Target, a transferase: MSTRLVIVGAGGFGREVHTWVDSSPAYREQEDIGSIVFLNDYEPEVPVRAPIIATFDGYEPGQGDLVLCAIGDPAARRVVVERLAARGARFATFVHDRTIIGANVTVGPGSILCPGSIFSSDIRLGSHVHVNLNCVVGHDVTIGDFATISPACNLLGAATVENSAFLGTAVTILPGKQVGAGAVVGAGSLVLKNVATGSTVFGNPARPIGERR

Starting nanobody, numbered sequentially: EVQLVESGGGLVQPGGSLRLSCAASGFTISSYYMSWVRQAPGKGLEWIGRIQYNGLLEYNPSLESLVTISRDNSKNTLYLQMNSLRAEDTATYYCARNLGSYLDVERNYGKAVWGQGTTVTVSS

A model of the two together, with the target as the first chain:
């Protein structure tokens, strides 16, 4: 039986995930994708190009269903994923056909690796990770569960992004630096020093927002 | 003709390590998703993990700390390294080509190309 791919969230990123799956014929063949549908709790302002079959709470996972959660916010994604998993939902792992993967790169279920990104070697990605467009992921990088990496980020060698961290677009993390669990790094920031768990930082160099005047 | 032949099984002590091989012929392993699956006596199939054609690795979360999948494309061979083996790891180990999602092993086994298996026994 072919797979029905279920995209959670019919917003902008949901529409992107849909088109990335459509433009990944090798992925679709190997995962035996027969159809694509959406879950959404609201009528989206911009229509999706596949059926919305249920709300998040109304969805009953089918035997041939695999889920991708296209909710960008790490905390919101975790809540929805955990509720769906408790109902027996099973999760796909998506990598675009044009994403470049080096040696010894691992990924957990539910993660979404968007086109233009390059993963060098000896990299560990957790579950339900989003690595958006045009990211560079250096050797020995670790990215924890539910982290969101926005477009154009540079994670240099041995950097660590812990669980549920959020990196805004065009963030650079210097070699060996850590972004703590649940931390938020604002767009365009240069991470020169480790970022504490749960903190919000911004700038070049990135500084905690609560410590700025 | 497409063939997968597993080897390297045998008796191993608890806490020991073992590397299984899967020699492929009739196709190029780097063009396909390649998987490892095991079946303990009297149990269903348990998906261990896979390597995608592009090299991306995926593991069963409950086994990730115990196993490593690799391949040598020049030898057309898939490997499974197992460490810190326990009695519950006693099983027949199979490699497979084009086994679908890890959640659908039993529903998809007829679509995949399978090896004959190699038996691992973990016993003191």
């Amino acid at each position: 039986m072919s797979t029905r791919l279920v995209i959670v969230g019919a917003g902008g990123f949901g529409r992107e995930v849909h088109t990335w799956v459509d433009s990944s014929p090798a992925y679709r063949e190997q995962e035996d994708i027969g159809s694509i549908v959406f879950l959404n709790d609201y009528e989206p302002e911009v229509p999706v190009r596949a059926p919305i079959i249920a709300t998040f709470d109304g969805y009953e996972p089918g035997q041939g269903d695999l889920v991708l959660c296209a909710i960008g916010d790490p905390a919101a994604r975790r809540v929805v994923v955990e509720r769906l998993a408790a109902r027996g939902a099973r999760f796909a792992t998506f990598v675009h056909d044009r994403t470049i993967i080096g040696a010894n790169v691992t990924v957990g279920p539910g993660s979404i690796l968007c086109p233009g990104s390059i993963f060098s070697s000896d990299i560990r990605l957790g579950s339900h990770v989003h690595v958006n467009l045009n990211c560079v992921v250096g050797h020995d990088v670790t990215i924890g569960d539910f982290a969101t990496i926005s477009p154009a980020c540079n994670l240099l060698g041995a950097a660590t992004v812990e669980n549920s961290a959020f990196l805004g677009t065009a963030v650079t993390i210097l070699p060996g630096k850590q972004v703590g669990a649940g931390a938020v790094v604002g767009a365009g920031s240069l991470v020169l020093k480790n970022v504490a768990t749960g903190s919000t930082v911004f700038g070049n160099p990135a500084r905690p927002i609560g410590e700025r005047r | 003709e497409v063939q997968l032949v597993e080897s390297g099984g045998g008796l191993v002590q608890p806490g020991g390590s073992l590397r299984l091989s899967c020699a492929a012929s009739g196709f190029t392993i780097s063009s396909y998703y390649m998987s490892w699956v095991r079946q303990a006596p009297g149990k269903g199939l348990e998906w261990i993990g896979r390597i995608q054609y592009n090299g991306l690795l995926e593991y069963n979360p409950s086994l990730e700390s115990l196993v490593t999948i690799s391949r040598d494309n020049s030898k057309n061979t898939l490997y499974l390294q197992m460490n810190s083996l326990r009695a519950e790891d006693t099983a027949t180990y199979y490699c497979a080509r084009n086994l679908g999602s890890y959640l659908d092993v039993e529903r998809n086994y007829g679509k995949a190309v399978w090896g004959q298996g190699t038996t691992v026994t973990v016993s003191s």

All structures and binding effects described here are predicted by computation rather than measured in a laboratory.

The binder's Tyr33, in CDR1, rests against target Gln30 and Glu31, and its backbone hydrogen-bonds to Gln30. What does Tyr33Lys do to affinity?

Prediction: Nothing meaningful, so the starting design remains the current lead. Lysine keeps the Gln30 contacts and adds a hydrogen bond to that residue's backbone, but loses the packing on Glu31. The gains and losses may cancel.

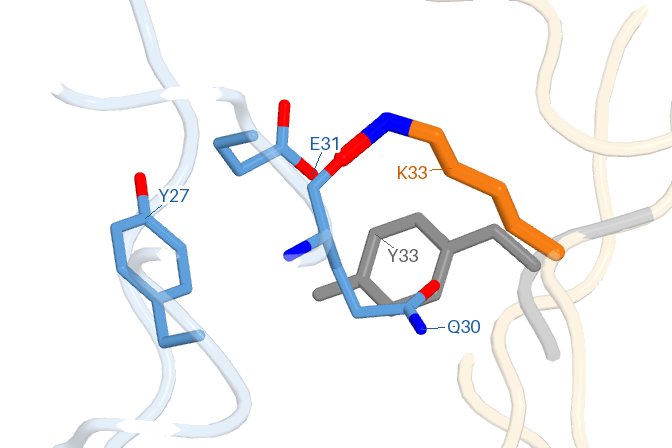
Tyr33Lys, with the old side chain gray, the new one orange, and target Tyr27, Gln30 and Glu31 blue. In every panel, a dashed line is a polar contact in that particular model; the description keeps to bonds found in a majority of the models.

In the binder's CDR2, Asn54 touches target Ile101, while Leu57 lies against Thr106 and pairs its backbone with Val105 and Val107. In CDR3, Leu103 meets target Arg90. Is a variant combining Asn54Phe, Leu57Tyr and Leu103Gln an improvement?

Prediction: No, a large step backward. No reliable bound structure emerges. The added aromatic rings may crowd CDR2, but no single mutation can be blamed.

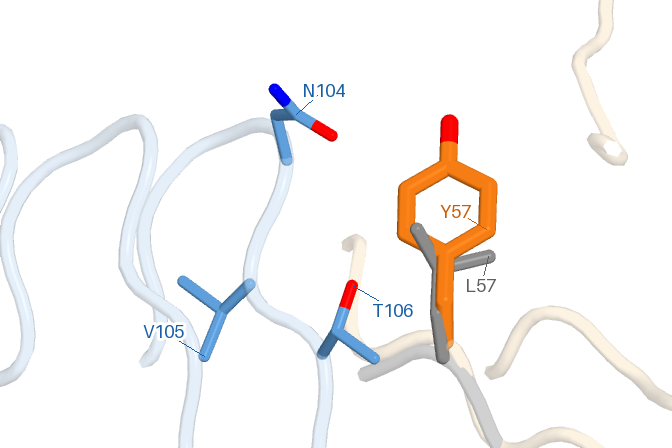
Leu57Tyr beside target Asn104, Val105 and Thr106.

Binder Gly55 grazes target Ile101 and Val105, Tyr33 contacts target Gln30 and Glu31, and Leu57 follows the target's Val105–Val107 strand. How would binding shift with Tyr33His, Gly55Val and Leu57Phe together?

Prediction: It would likely weaken sharply. The binder can no longer be placed with confidence. Extra bulk around the paired backbones is one possible cause, though the mutations' effects cannot be separated.

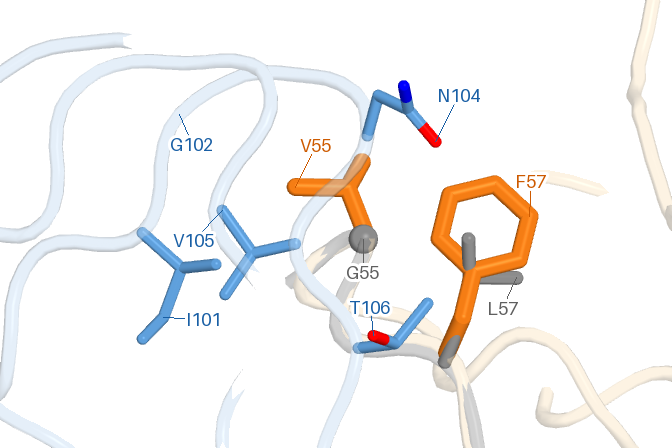
Leu57Phe and Gly55Val near target Ile101, Val105 and Thr106.

The binder's Leu56, in CDR2, nestles among target Val95, Ile101, Val105, Val107 and Leu113. What is the consequence of Leu56Phe for target engagement?

Prediction: Probably much weaker engagement, with no dependable model of the complex. Both side chains are hydrophobic, which suggests that this pocket accommodates branched leucine better than a larger, rigid ring.

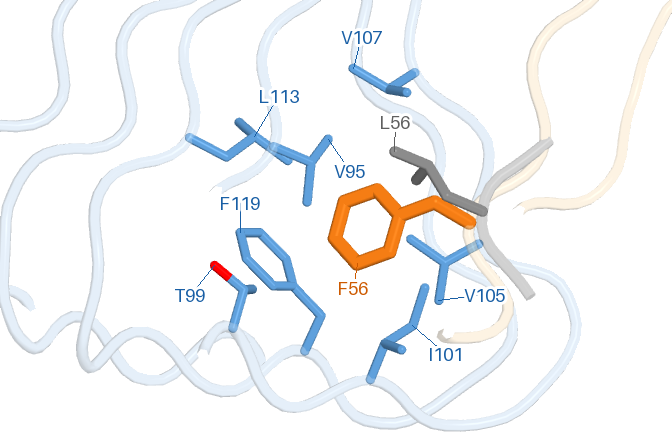
Leu56Phe among target Val95, Ile101, Val105, Val107 and Leu113.

The current lead still has Tyr33 against Gln30 and Glu31 on a target helix. Does Tyr33Asn affect binding?

Prediction: It seems to: binding improves, and this variant becomes the current lead. Asparagine preserves the Gln30 contacts and hydrogen-bonds to Glu31. Binder Tyr53 also settles against Gln30, and binder Arg107 hydrogen-bonds to target Thr3. A compact amide may fit this polar surface better than a large side chain.

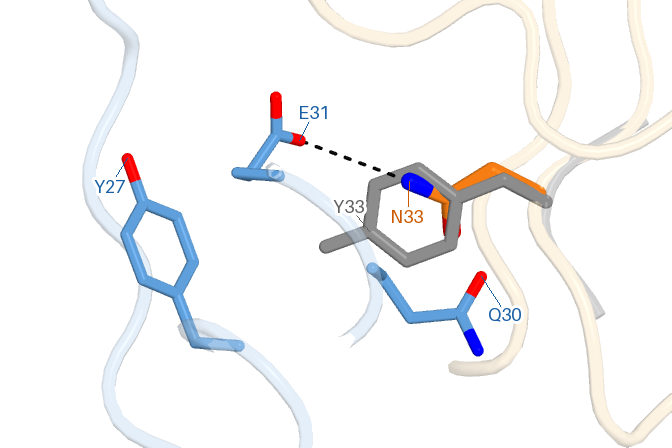
Tyr33Asn with target Tyr27, Gln30 and Glu31.

Binder Ser31, in CDR1, hydrogen-bonds through its backbone to target Gln30. What does Ser31Asp do to affinity?

Prediction: Affinity holds steady, and serine stays. Aspartate makes the same backbone bond, which probably depends little on the side chain.

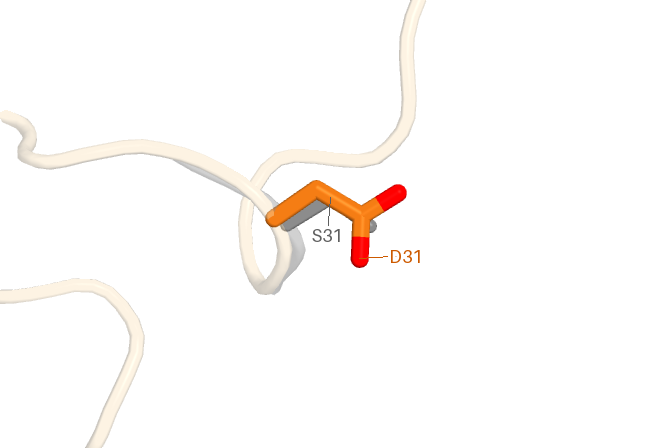
Ser31Asp, with no target residue close enough to draw.

Binder Arg50, in CDR2, forms a salt bridge with target Glu31. Does Arg50Gly improve on the current lead?

Prediction: No, it is a step backward. Glycine makes no lasting target contact. Binder Ser31 also loses its bond to target Gln30, and binder Glu58 its packing against target Val107. A positive charge opposite Glu31 appears to help seat the binder.

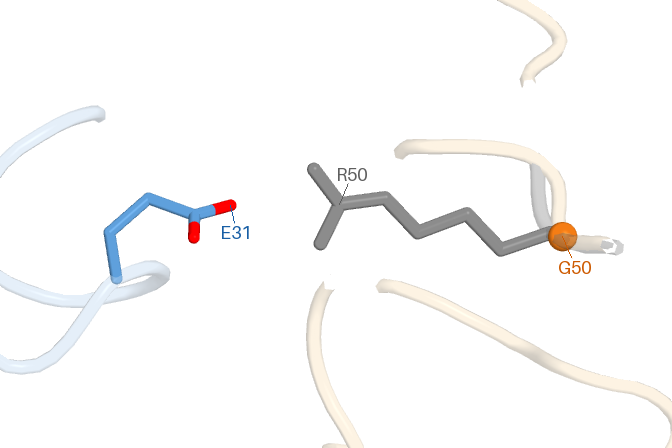
Arg50Gly opposite target Glu31.

The binder's Glu58, in CDR2, hydrogen-bonds to target Thr93 and leans on Val107. How would binding shift with Glu58Lys?

Prediction: It would likely weaken greatly, leaving the bound arrangement uncertain. Lysine reverses the charge and its side chain cannot accept a hydrogen bond from threonine; either difference could matter.

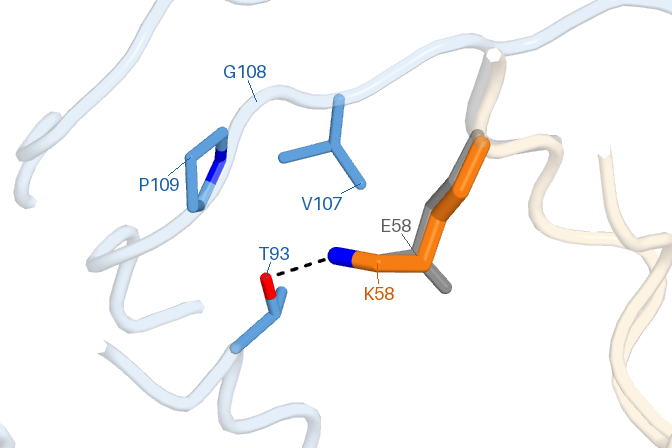
Glu58Lys near target Thr93, Val107, Gly108 and Pro109.

In the current lead, Asn54 only brushes target Val95 and Ile101. What follows for target engagement from Asn54Thr?

Prediction: Probably no change, so asparagine is retained. Threonine sits more snugly against Val95, plausibly through its methyl group, and binder Tyr53 gains contacts with target Tyr27 and Asp97. These additions bring no evident benefit.

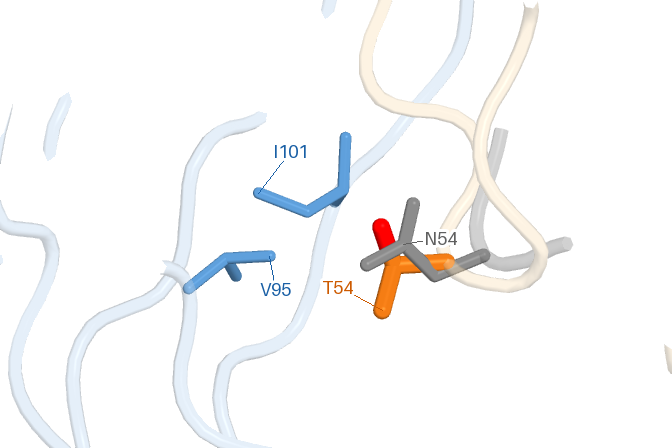
Asn54Thr beside target Val95 and Ile101.

Binder Gln52, in CDR2, has no consistent contact with the target. Does Gln52His affect binding?

Prediction: It seems to: binding improves, and His52 joins Asn33 in the current lead. Histidine lightly touches target Glu31 and Val95, while binder Arg107 gains packing against target Gln63. The ring may fill space or steady the loop, but such faint contacts do not clearly explain the gain.

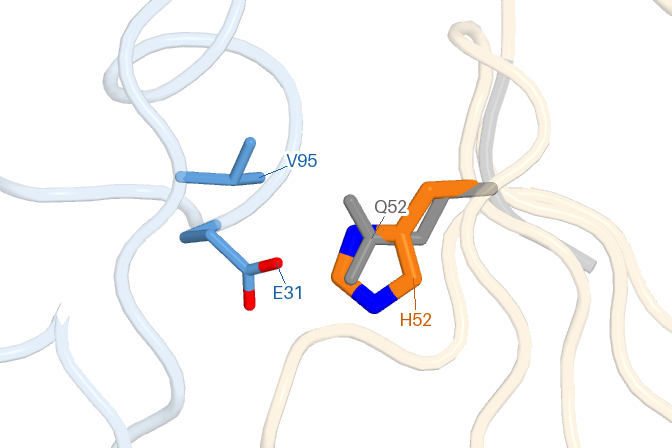
Gln52His with target Glu31 and Val95.

Binder Glu58 now lies against both target Thr93 and Val107, still hydrogen-bonding to Thr93. What does Glu58His do to affinity?

Prediction: It lowers it. Histidine reproduces those contacts, so they do not account for the drop, although binder Asn33 loses its packing on target Gln30. Together with the lysine variant, this suggests a preference for glutamate's charge or shape.

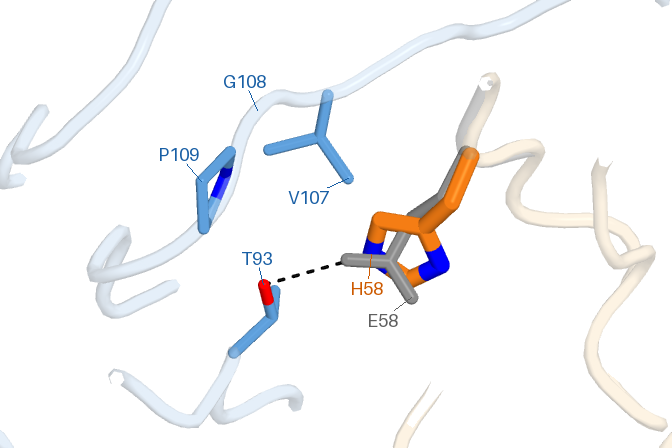
Glu58His near target Thr93 and Val107.

The binder's Leu103, in CDR3, now only skims target Arg90. Is the Leu103Gly variant better than the current lead?

Prediction: No, roughly equal, and it is not adopted. Glycine makes no stable target contact, so the leucine side chain was probably contributing little.

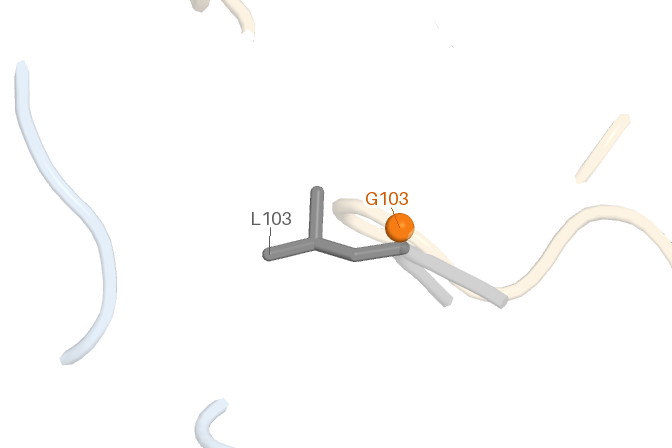
Leu103Gly, with no target residue near enough to show.

Binder Tyr53 rests on target Ala26 and Gln30 and hydrogen-bonds to Asp97. Binder Gly55 grazes target Ile101 and Val105, and Asp104 in CDR3 forms a salt bridge with target Arg90. How would binding shift with Tyr53Phe, Gly55Tyr and Asp104Asn?

Prediction: It would likely weaken. Phe53 keeps the packing but lacks the hydroxyl to bond with Asp97, neutral Asn104 gives up the salt bridge, and Tyr55 makes only glancing contacts. Either lost polar interaction, or the bulk at position 55, could be responsible.

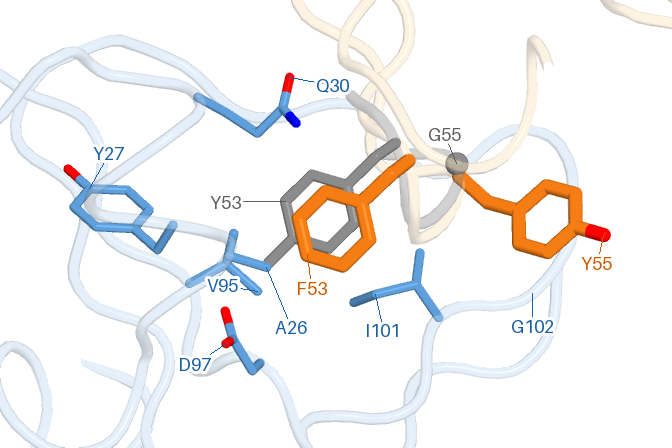
Tyr53Phe and Gly55Tyr near target Ala26, Gln30, Asp97 and Ile101.

Binder Asn33 hydrogen-bonds to target Gln30 and Glu31, Asn54 touches target Ile101, and Asp104 pairs with target Arg90. What consequence do Asn33Tyr, Asn54Thr and Asp104Glu have for engagement?

Prediction: Probably weaker engagement. All those contacts survive, even the hydrogen bond to Glu31, so they offer little explanation. Restoring bulky tyrosine is a plausible cause, given asparagine's earlier advantage, but this variant does not isolate it.

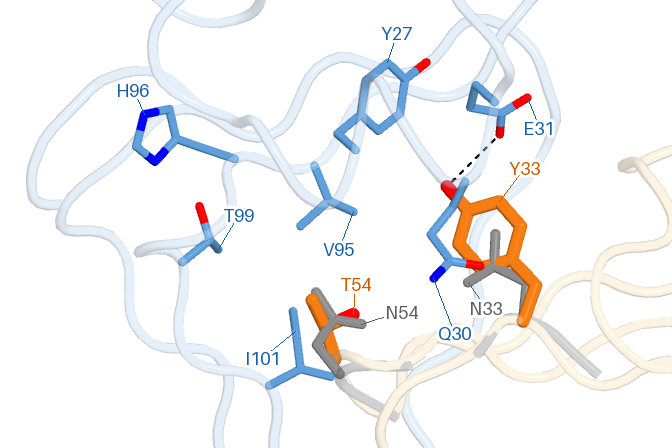
Asn33Tyr and Asn54Thr near target Gln30, Glu31, Val95 and Ile101.

Binder Ser31 bonds through its backbone to target Gln30, Leu103 skims target Arg90, and Tyr109 in CDR3 has no persistent target contact. Do Ser31Lys, Leu103Gly and Tyr109Arg together affect binding?

Prediction: They seem to: binding improves, and all three enter the current lead. Lys31 keeps the backbone bond, Gly103's backbone now hydrogen-bonds to Arg90, and Arg109 finds no regular partner on the target. Binder Asn98 gains a hydrogen bond to Gln30. CDR3 may be settling differently, but Leu103Gly alone was neutral, and no single mutation can take the credit.

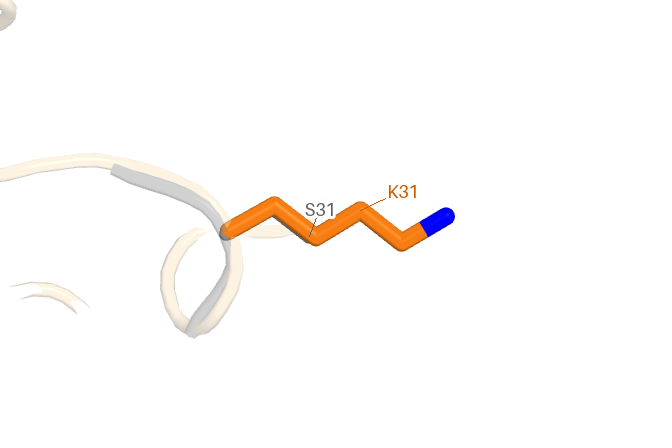
Ser31Lys, with no target residue close enough to appear.

The current lead's Asn54 lightly touches target Val95, Thr99 and Ile101. What does Asn54Gln do to affinity?

Prediction: Nothing meaningful, so asparagine stays. The longer glutamine lies against target Val95 and Asp97 and hydrogen-bonds to the backbones of His96, Asp97 and Thr99. Binder Tyr102 gains contacts too. However, binder Glu58 loses its packing on target Thr93, and binder Lys111 its bond to target Met1, perhaps offsetting the gains.

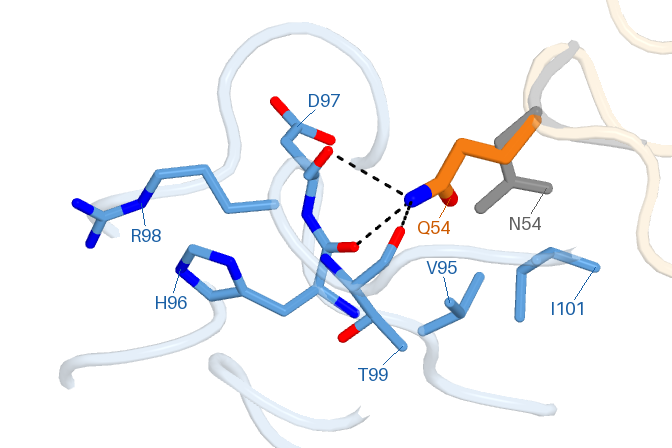
Asn54Gln beside target Val95, His96, Asp97 and Thr99.

The best design overall carries Ser31Lys, Tyr33Asn, Gln52His, Leu103Gly and Tyr109Arg. It is predicted to bind far better than the starting nanobody, with a confidently modelled interface.

Final sequence: EVQLVESGGGLVQPGGSLRLSCAASGFTISKYNMSWVRQAPGKGLEWIGRIHYNGLLEYNPSLESLVTISRDNSKNTLYLQMNSLRAEDTATYYCARNLGSYGDVERNRGKAVWGQGTTVTVSS

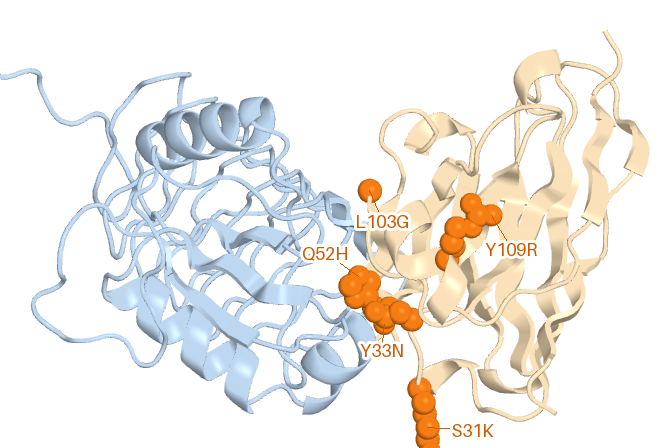
The final complex, with the target pale blue, the binder pale orange and the side chains that differ from the start as orange spheres.

Against this target, the predictions favor a CDR2 that places leucine 56 in the hydrophobic pocket and pairs the backbone of position 57 with target Val105 and Val107. Next to it, glutamate is preferred at 58, facing target Thr93. Along the target helix, they favor compact, polar asparagine at 33, arginine at 50 to pair with target Glu31, and histidine at 52. Tyrosine at 53 offers both a ring for packing and a hydroxyl for target Asp97. Salt bridges from binder Glu64 and Lys111 to target Arg124 and Asp32, respectively, extend the modelled interface, though neither position is varied.

Binder positions 31 and 103 appear more tolerant, with Lys31, Gly103 and Arg109 favored as a set, and 54 accepts modest polar side chains. The predictions argue against phenylalanine at 56, lysine or histidine at 58, removing the Arg50 side chain, and combinations that put bulky residues at 54, 55 or 57. Extra contacts alone do not ensure stronger predicted binding.